# Tuning an antibody against a plant cysteine proteinase inhibitor

Our starting design is an antibody Fv that sits across the loops of a cysteine proteinase inhibitor from Pentapetalae.

Target: MKLGGVHDLRGNQNSGEIESLARFAIQEHNNKENKVLEFKKIVKAREQVVAGTMYHLTLEAKEGDKTKNFEAKVWVKPWMNFKQLQEFKESSS

Starting design: VH: EVQLVESGAEVKKPGSSVKVSCKASGGTFDNYAFSWVRQAPGQGLEWMGGIRPAYGTSNYAQKFQGRVTITADRSTSTVYMELSGLRSEDTAVYYCARDRDDPDSDALDLWGRGTLVTVSS VL: QSVLTQPPSASGTPGQRVTISCSGSSSNIGREYVYWYQQLPGTAPKLLIYRNSDRPSGVPDRFSGSKSGTSASLAISGLRSEDEADYYCATADRSLKAIVFGGGTKLTVL

The two are predicted to dock like this:
């Protein structure tokens, strides 16, 4: 196992930085897929060492009148000053 | 074959600017990020900054903020580094290097030969 | 000064195993991949180790890397005269938002 483990961000999952990544993920998904999801809250946040950091976010977002859970992966490299949505999908559970 | 071909050596006066080029060949330029790393004579490696040409985004080490500009020309697959306000301590070999800009591998896996910039007083 | 601390020199005789240390902090080695570069005299650096311990194609397995906490180590077993070079550790630093290099270690093969 060469990649870093996925670690729970627990008390930090509601930080302004993590919320910014969650909103970024939803905005990118909405733009790409022509959706209108509304961010509601972060259910869970974890981080993983990669080339930079991969954030694994479980999000609650509203689609119309329905509230749903989503899984998002956001890749961040601070030294290149960027972030990028790698994955966004509805949670089966 | 993928290569990074840097421009030739330069001799500059204090206070002037230098612009070094780095042409990438043999690969898809837009799939990579590029860094500039310098090495003063007898000294170690120092990262100056980098760029993602496909996105036009760049970042610089704090030491060089305000003096360095890194740009890319996607039509010629060339990255540039311009350093202004040159001083004698800027005498160094300037390397361009690339990485795959990928979560699984972000190593500087290909380097140019380096460009010697001499700032003579 | 270098953010990452390496011994300025190391030495060994052919066939020996030598190690080169690289000391950092929680803002770099503690949370980021460590890379090692070899620089032969008069040449550009060459990637030796990535992702803490992986070897690119063409790098023999007598070169190995490891990481523990905020420190990393490069080991060279079966030392050969052609291993005489400068060795640099490198990593991202989250606080500086930059790539940082160690000061380099000059390896002499006696």
């Amino acid at each position: 196992m060469k990649l870093g483990g996925v670690h729970d961000l627990r008390g930090n999952q509601n930080s302004g930085e993590i919320e910014s990544l969650a909103r970024f993920a939803i905005q990118e998904h909405n733009n790409k897929e022509n959706k209108v999801l509304e961010f509601k809250k972060i259910v869970k946040a974890r981080e993983q060492v990669v080339a930079g950091t991969m954030y694994h976010l479980t999000l609650e977002a509203k689609e119309g009148d329905k509230t749903k859970n989503f899984e998002a992966k956001v890749w961040v490299k601070p030294w290149m000053n960027f972030k990028q949505l790698q994955e966004f999908k509805e949670s089966s559970s | 074959e993928v290569q990074l071909v840097e421009s030739g050596a330069e001799v500059k006066k204090p206070g002037s600017s230098v612009k070094v080029s780095c042409k990438a060949s043999g690969g898809t330029f837009d799939n990579y990020a590029f860094s500039w790393v310098r090495q003063a004579p007898g000294q170690g490696l120092e990262w100056m900054g980098g760029i993602r040409p496909a996105y036009g985004t760049s970042n610089y080490a704090q030491k060089f903020q305000g003096r360095v500009t890194i740009t890319a020309d996607r039509s010629t697959s060339t990255v540039y580094m311009e350093l202004s306000g040159l001083r004698s301590e800027d005498t160094a070999v300037y390397y361009c290097a690339r990485d795959r800009d990928d979560p699984d591998s972000d190593a500087l896996d290909l380097w140019g030969r380096g460009t010697l910039v001499t700032v003579s007083s | 000064q270098s953010v990452l601390t390496q011994p300025p020199s190391a030495s060994g005789t052919p066939g020996q195993r030598v190690t080169i240390s690289c000391s950092g902090s929680s803002s770099n080695i503690g949370r980021e991949y460590v890379y090692w570069y070899q620089q032969l005299p008069g040449t550009a650096p060459k990637l030796l180790i990535y992702r803490n311990s992986d070897r690119p194609s063409g790098v023999p397995d007598r070169f190995s890397g490891s990481k523990s906490g905020t420190s990393a180590s490069l080991a060279i077993s079966g030392l050969r005269s052609e291993d005489e070079a400068d060795y640099y550790c490198a990593t991202a630093d989250r606080s500086l938002k930059a790539i940082v290099f160690g000061g380099g270690t000059k390896l002499t093969v006696l």

All structures and binding changes here come from computer prediction rather than measurement. Numbering is sequential along each chain. The antibody's residues are marked heavy or light, and unmarked residues are the target's.

Heavy W47 and N59 and light A92 and I99 gather around the target's W79, while heavy R52 rests against M80 and F82. Heavy P103 and light Y33 cover the turn around V50 and A51. Salt bridges join heavy D99 and D101 to K77, and light R31 and R94 to E47.

Each mutant is built on, and compared with, the baseline: the best design so far.

## Heavy Y55→N

Does heavy Y55→N strengthen, weaken or preserve binding? It strengthens it, by the model's estimate. The CDR-H2 tyrosine hydrogen-bonds to Q84, whereas the smaller asparagine has no steady partner. Nearby, heavy T57 and N59 gain contacts with N81, though heavy D99 loses its salt bridge. The loop may settle better without the ring, but the contacts give no clear explanation. This becomes the baseline.

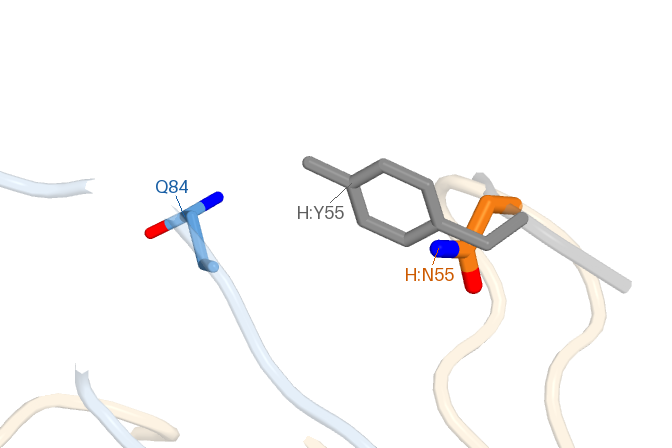
Heavy Y55→N beside Q84, with the old side chain gray, the new one orange and the target's residues blue. Only one of the repeated predictions is pictured each time, with dashes for its possible hydrogen bonds; the text goes by what most predictions agree on, which may be fewer bonds.

## Heavy P103→A

Does heavy P103→A sacrifice binding strength? Yes, predicted strength falls. The CDR-H3 proline nestles against V50, M54 and W75. Alanine keeps the backbone hydrogen bond to A51 but no longer reaches M54, and probably offers this greasy patch too little nonpolar surface. Proline stays.

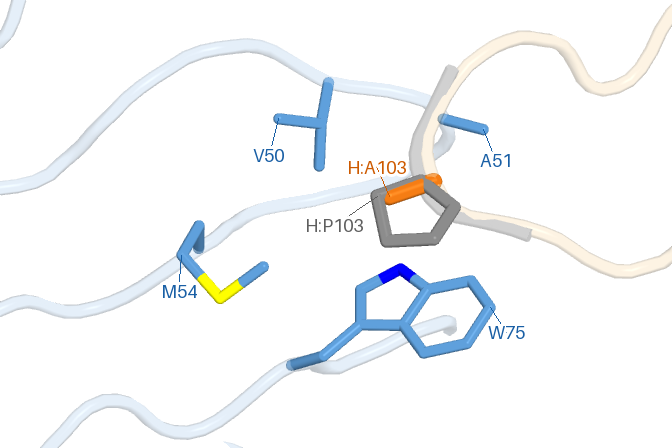
Heavy P103→A with V50, A51, M54 and W75.

## Light E32→Q

What is the consequence of light E32→Q? Enhanced binding, as predicted. The CDR-L1 glutamate only grazes G52, T53 and W79, while glutamine settles against G52. A neutral amide is plausibly easier to bury beside this uncharged turn than a carboxylate. The mutation joins the baseline.

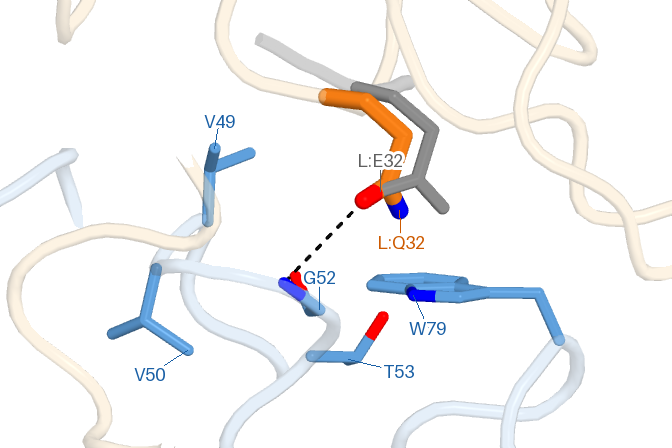
Light E32→Q near G52, T53 and W79.

## Heavy R52→V

Is binding stronger, weaker or preserved with heavy R52→V? Preserved, by this estimate. Valine meets M80 and F82 from CDR-H2 just as arginine does, while neighbouring contacts reshuffle. These nonpolar partners seem to need no positive charge. The baseline is unchanged.

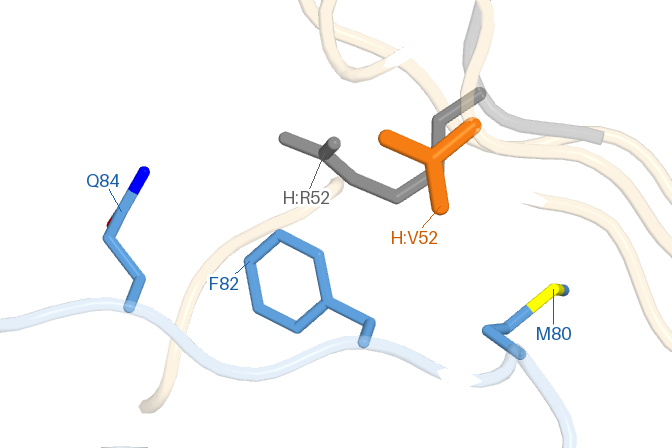
Heavy R52→V beside M80 and F82.

## Heavy P103→I

Does heavy P103→I cost binding strength? No, computed strength holds. Isoleucine keeps proline's contacts with V50, M54 and W75, plus the backbone bond to A51. Nonpolar bulk can apparently stand in for the ring, but the baseline keeps proline.

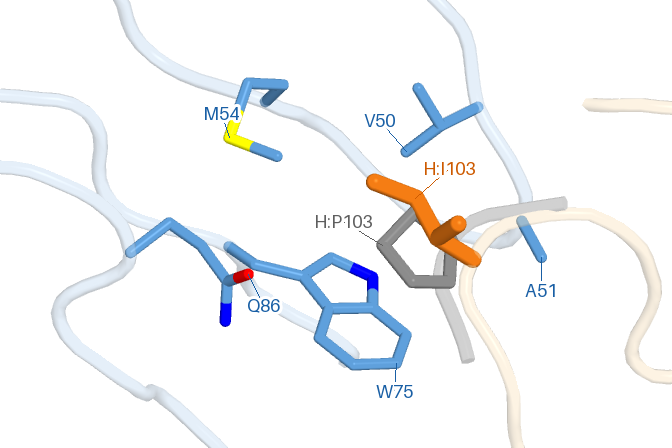
Heavy P103→I with V50, A51, M54 and W75.

## Heavy D99→E + light Y33→A + light R94→A

What do heavy D99→E + light Y33→A + light R94→A do to binding? They reduce it in the model. The longer glutamate restores CDR-H3's lost bridge to K77. However, light A33 gives up the tyrosine's cover of V49, V50 and A51, and light A94 in CDR-L3 loses the bridge to E47 and a hydrogen bond to the target's Y55. Those losses likely outweigh the gain, though we cannot separate them. None is kept.

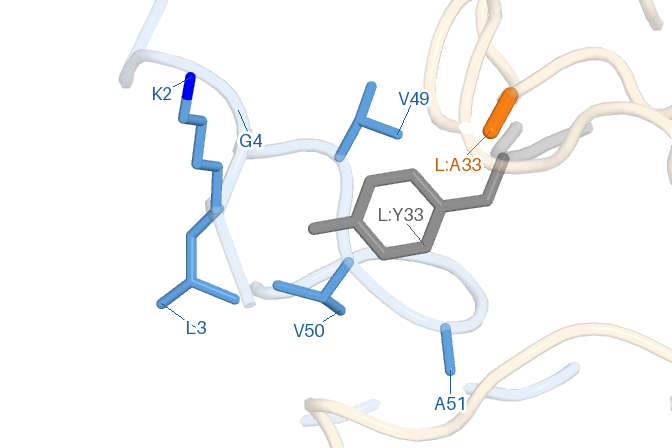
Light Y33→A beside V49, V50 and A51.

## Heavy G50→E

Does heavy G50→E strengthen, weaken or preserve binding? It is predicted to weaken it. Where the CDR-H2 glycine only brushes M80, glutamate bridges to K77, hydrogen-bonds to W79 and presses against W79 and M80. Meanwhile, heavy T57 and N59 lose packing with N81, and light K97 with P78. Crowding or the cost of burying a charge may outweigh the new bonds. Glycine stays.

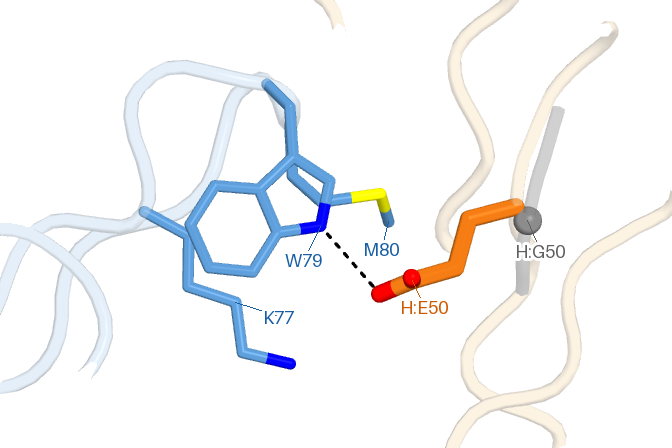
Heavy G50→E with K77, W79 and M80.

## Heavy R52→I + heavy D101→N + heavy P103→I

Do heavy R52→I + D101→N + P103→I sacrifice binding strength? No, predicted strength improves. Both isoleucines keep their predecessors' nonpolar partners, and heavy N101 in CDR-H3 replaces the salt bridge to K77 with a hydrogen bond. Light Q32 also gains contact with W79, which heavy D106 loses. A less charged surface may suit this largely hydrophobic site, but no single mutation can take the credit. All three enter the baseline.

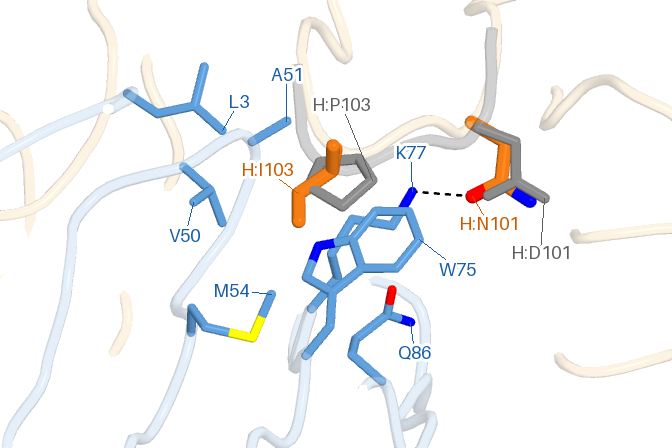
Heavy P103→I + D101→N with V50, M54, W75 and K77.

## Heavy S105→D + light K97→V + light I99→T

What follows from heavy S105→D + light K97→V + light I99→T? Essentially unaltered binding is expected. Heavy position 105 in CDR-H3 still only skims A51. In CDR-L3, valine takes over lysine's contact with P78, but threonine largely lets go of W79. A new bridge from heavy D106 to K77 may compensate. The baseline stands.

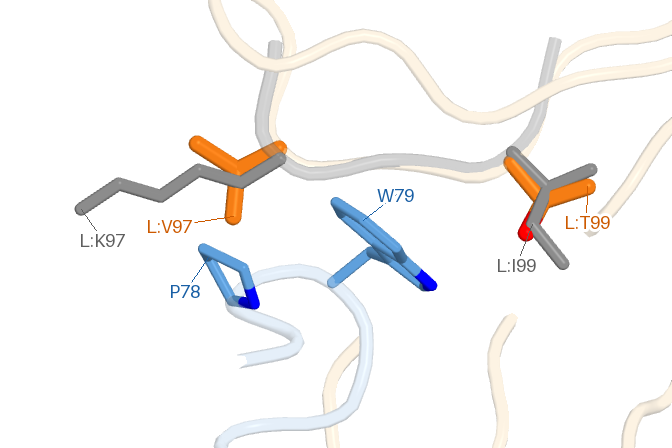
Light K97→V + I99→T beside P78 and W79.

## Heavy N101→P

Is binding stronger, weaker or preserved with heavy N101→P? Weaker, by this estimate. Proline cannot make asparagine's hydrogen bond to K77 and scarcely reaches K77 or W75. Losing that polar partner is a likely cause, and the ring may also constrain CDR-H3. Asparagine stays.

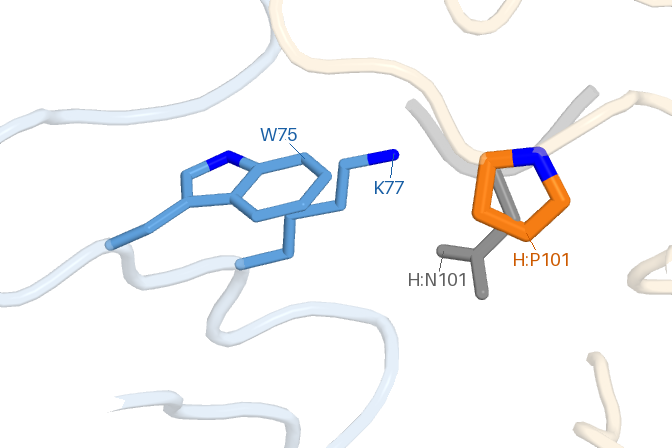
Heavy N101→P near W75 and K77.

## Heavy T57→P

Does heavy T57→P cost binding strength? No, modelled strength is preserved. Both residues make only glancing contact with M80 and N81, which may be why this CDR-H2 position tolerates proline. The mutation is not carried forward.

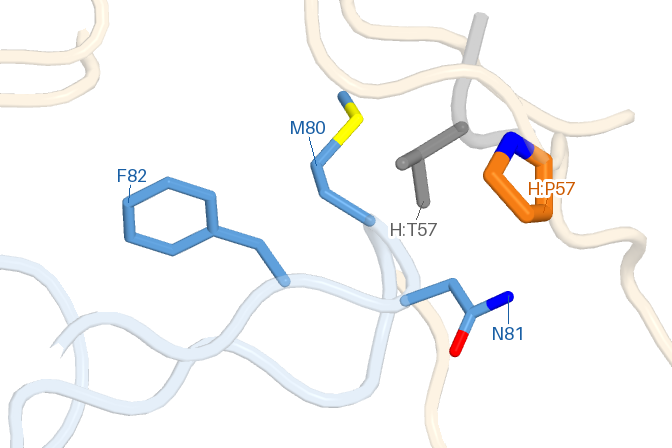
Heavy T57→P near M80 and N81.

## Heavy I103→V

What does heavy I103→V do to binding? The prediction barely moves. Valine retains W75 and the backbone bond to A51 but loses V50 and M54. So the missing M54 contact alone is unlikely to explain alanine's earlier decline; side-chain bulk or loop shape may matter more. Isoleucine stays.

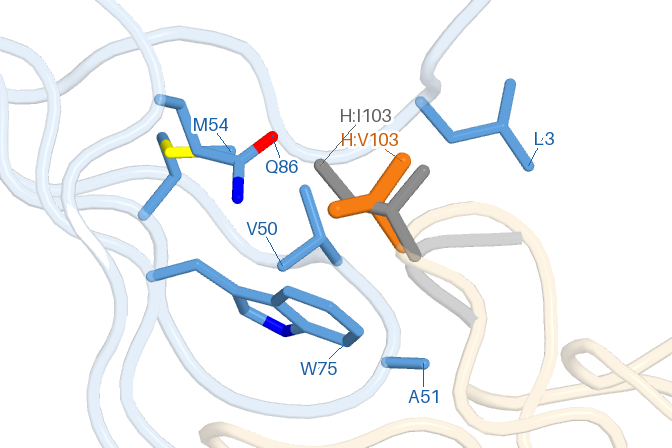
Heavy I103→V with V50, A51, M54 and W75.

## Heavy I52→V

Does heavy I52→V strengthen, weaken or preserve binding? It preserves it in the model. Valine again reaches M80 and F82, suggesting that isoleucine's extra carbon adds little. The baseline is unchanged.

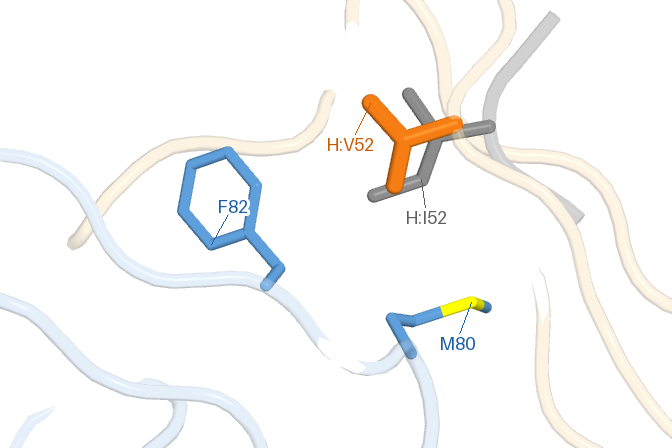
Heavy I52→V beside M80 and F82.

## Heavy A33→L + heavy N101→D + heavy I103→F

Do heavy A33→L + N101→D + I103→F sacrifice binding strength? Yes, computed strength drops. Leucine in CDR-H1 leans on K77 and M80, where alanine only grazes M80. Phenylalanine trades V50 for M1 and L3, and aspartate loses the bond to K77 without regaining its old salt bridge. The added bulk may disturb the fit, but the blame cannot be assigned. None is kept.

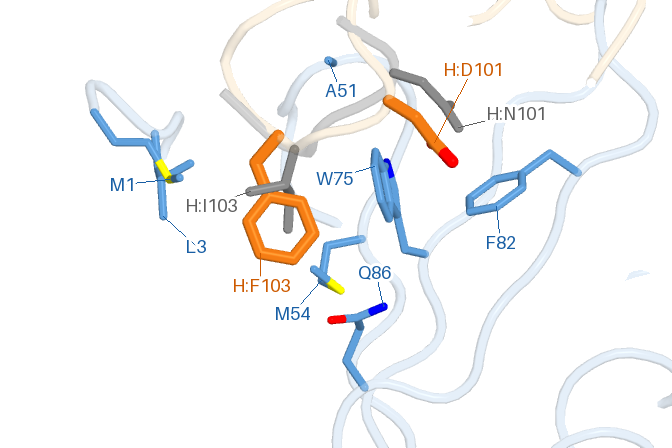
Heavy I103→F + N101→D with M1, L3, M54, W75 and F82.

## Heavy S58→T + heavy D104→K + heavy D106→V

What is the consequence of heavy S58→T + D104→K + D106→V? Greatly reduced binding is predicted. Threonine keeps CDR-H2's backbone bond to N81, lysine remains marginal, and valine adds W79 to its A51 contact as light Q32 loses W79. These modest shifts do not explain so large a drop. Removing two acids and adding a lysine could reshape CDR-H3 or make it less welcoming to K77. The baseline stands.

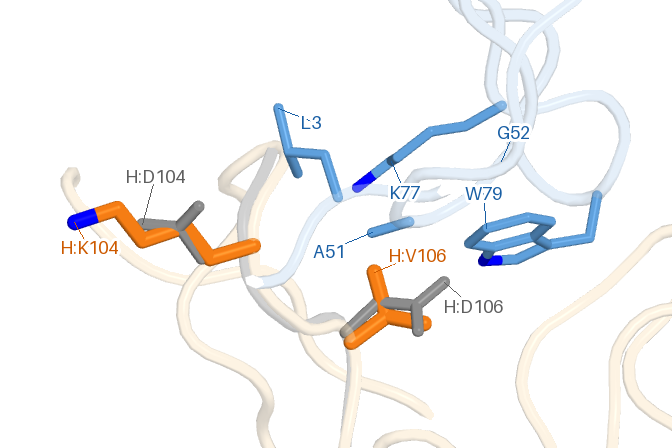
Heavy D106→V + D104→K with A51, K77 and W79.

## Light I99→L

Is binding stronger, weaker or preserved with light I99→L? Preserved, by this estimate. Leucine lies against W79 as isoleucine does, so either nonpolar shape seems to suit this CDR-L3 position. Isoleucine stays.

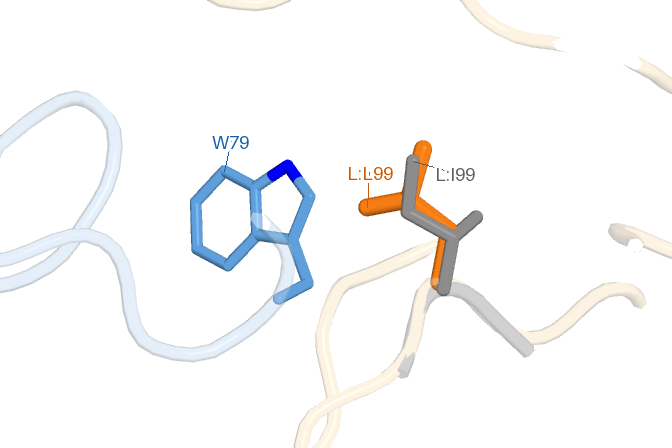
Light I99→L beside W79.

## What this target wants

The best design carries heavy R52→I + Y55→N + D101→N + P103→I and light E32→Q. Its predicted binding is far better than the starting design's, with moderate confidence in the modelled interface.

Final design: VH: EVQLVESGAEVKKPGSSVKVSCKASGGTFDNYAFSWVRQAPGQGLEWMGGIIPANGTSNYAQKFQGRVTITADRSTSTVYMELSGLRSEDTAVYYCARDRNDIDSDALDLWGRGTLVTVSS VL: QSVLTQPPSASGTPGQRVTISCSGSSSNIGRQYVYWYQQLPGTAPKLLIYRNSDRPSGVPDRFSGSKSGTSASLAISGLRSEDEADYYCATADRSLKAIVFGGGTKLTVL

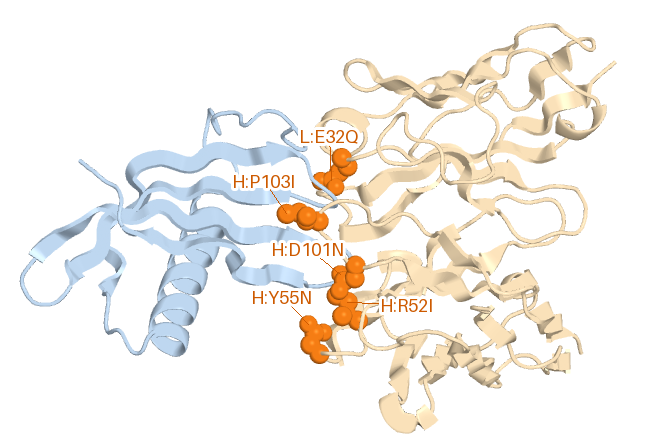
The final complex, with the target pale blue, the antibody pale orange and the mutated side chains as orange spheres.

The predictions favor nonpolar cover for the target's loops. Heavy W47 and N59 and light Q32, A92 and I99 surround W79, with leucine also acceptable at light 99. Isoleucine or valine at heavy 52 serves M80 and F82. The patch formed by V50, M54 and W75 suits proline, isoleucine or valine at heavy 103, whose backbone bonds to A51.

Neutral amides fare well at heavy 55, at light 32 and, as part of a combination, at heavy 101 facing K77. The favored design also retains light Y33 over the turn and light R31 and R94 paired with E47.

The predictions disfavor alanine at heavy 103, proline at heavy 101 and glutamate at heavy 50. They also argue against the combinations that trim light Y33 and R94, enlarge heavy 33 and 103, or, above all, replace heavy D104 and D106. On this target, an extra salt bridge is no guarantee of better predicted binding.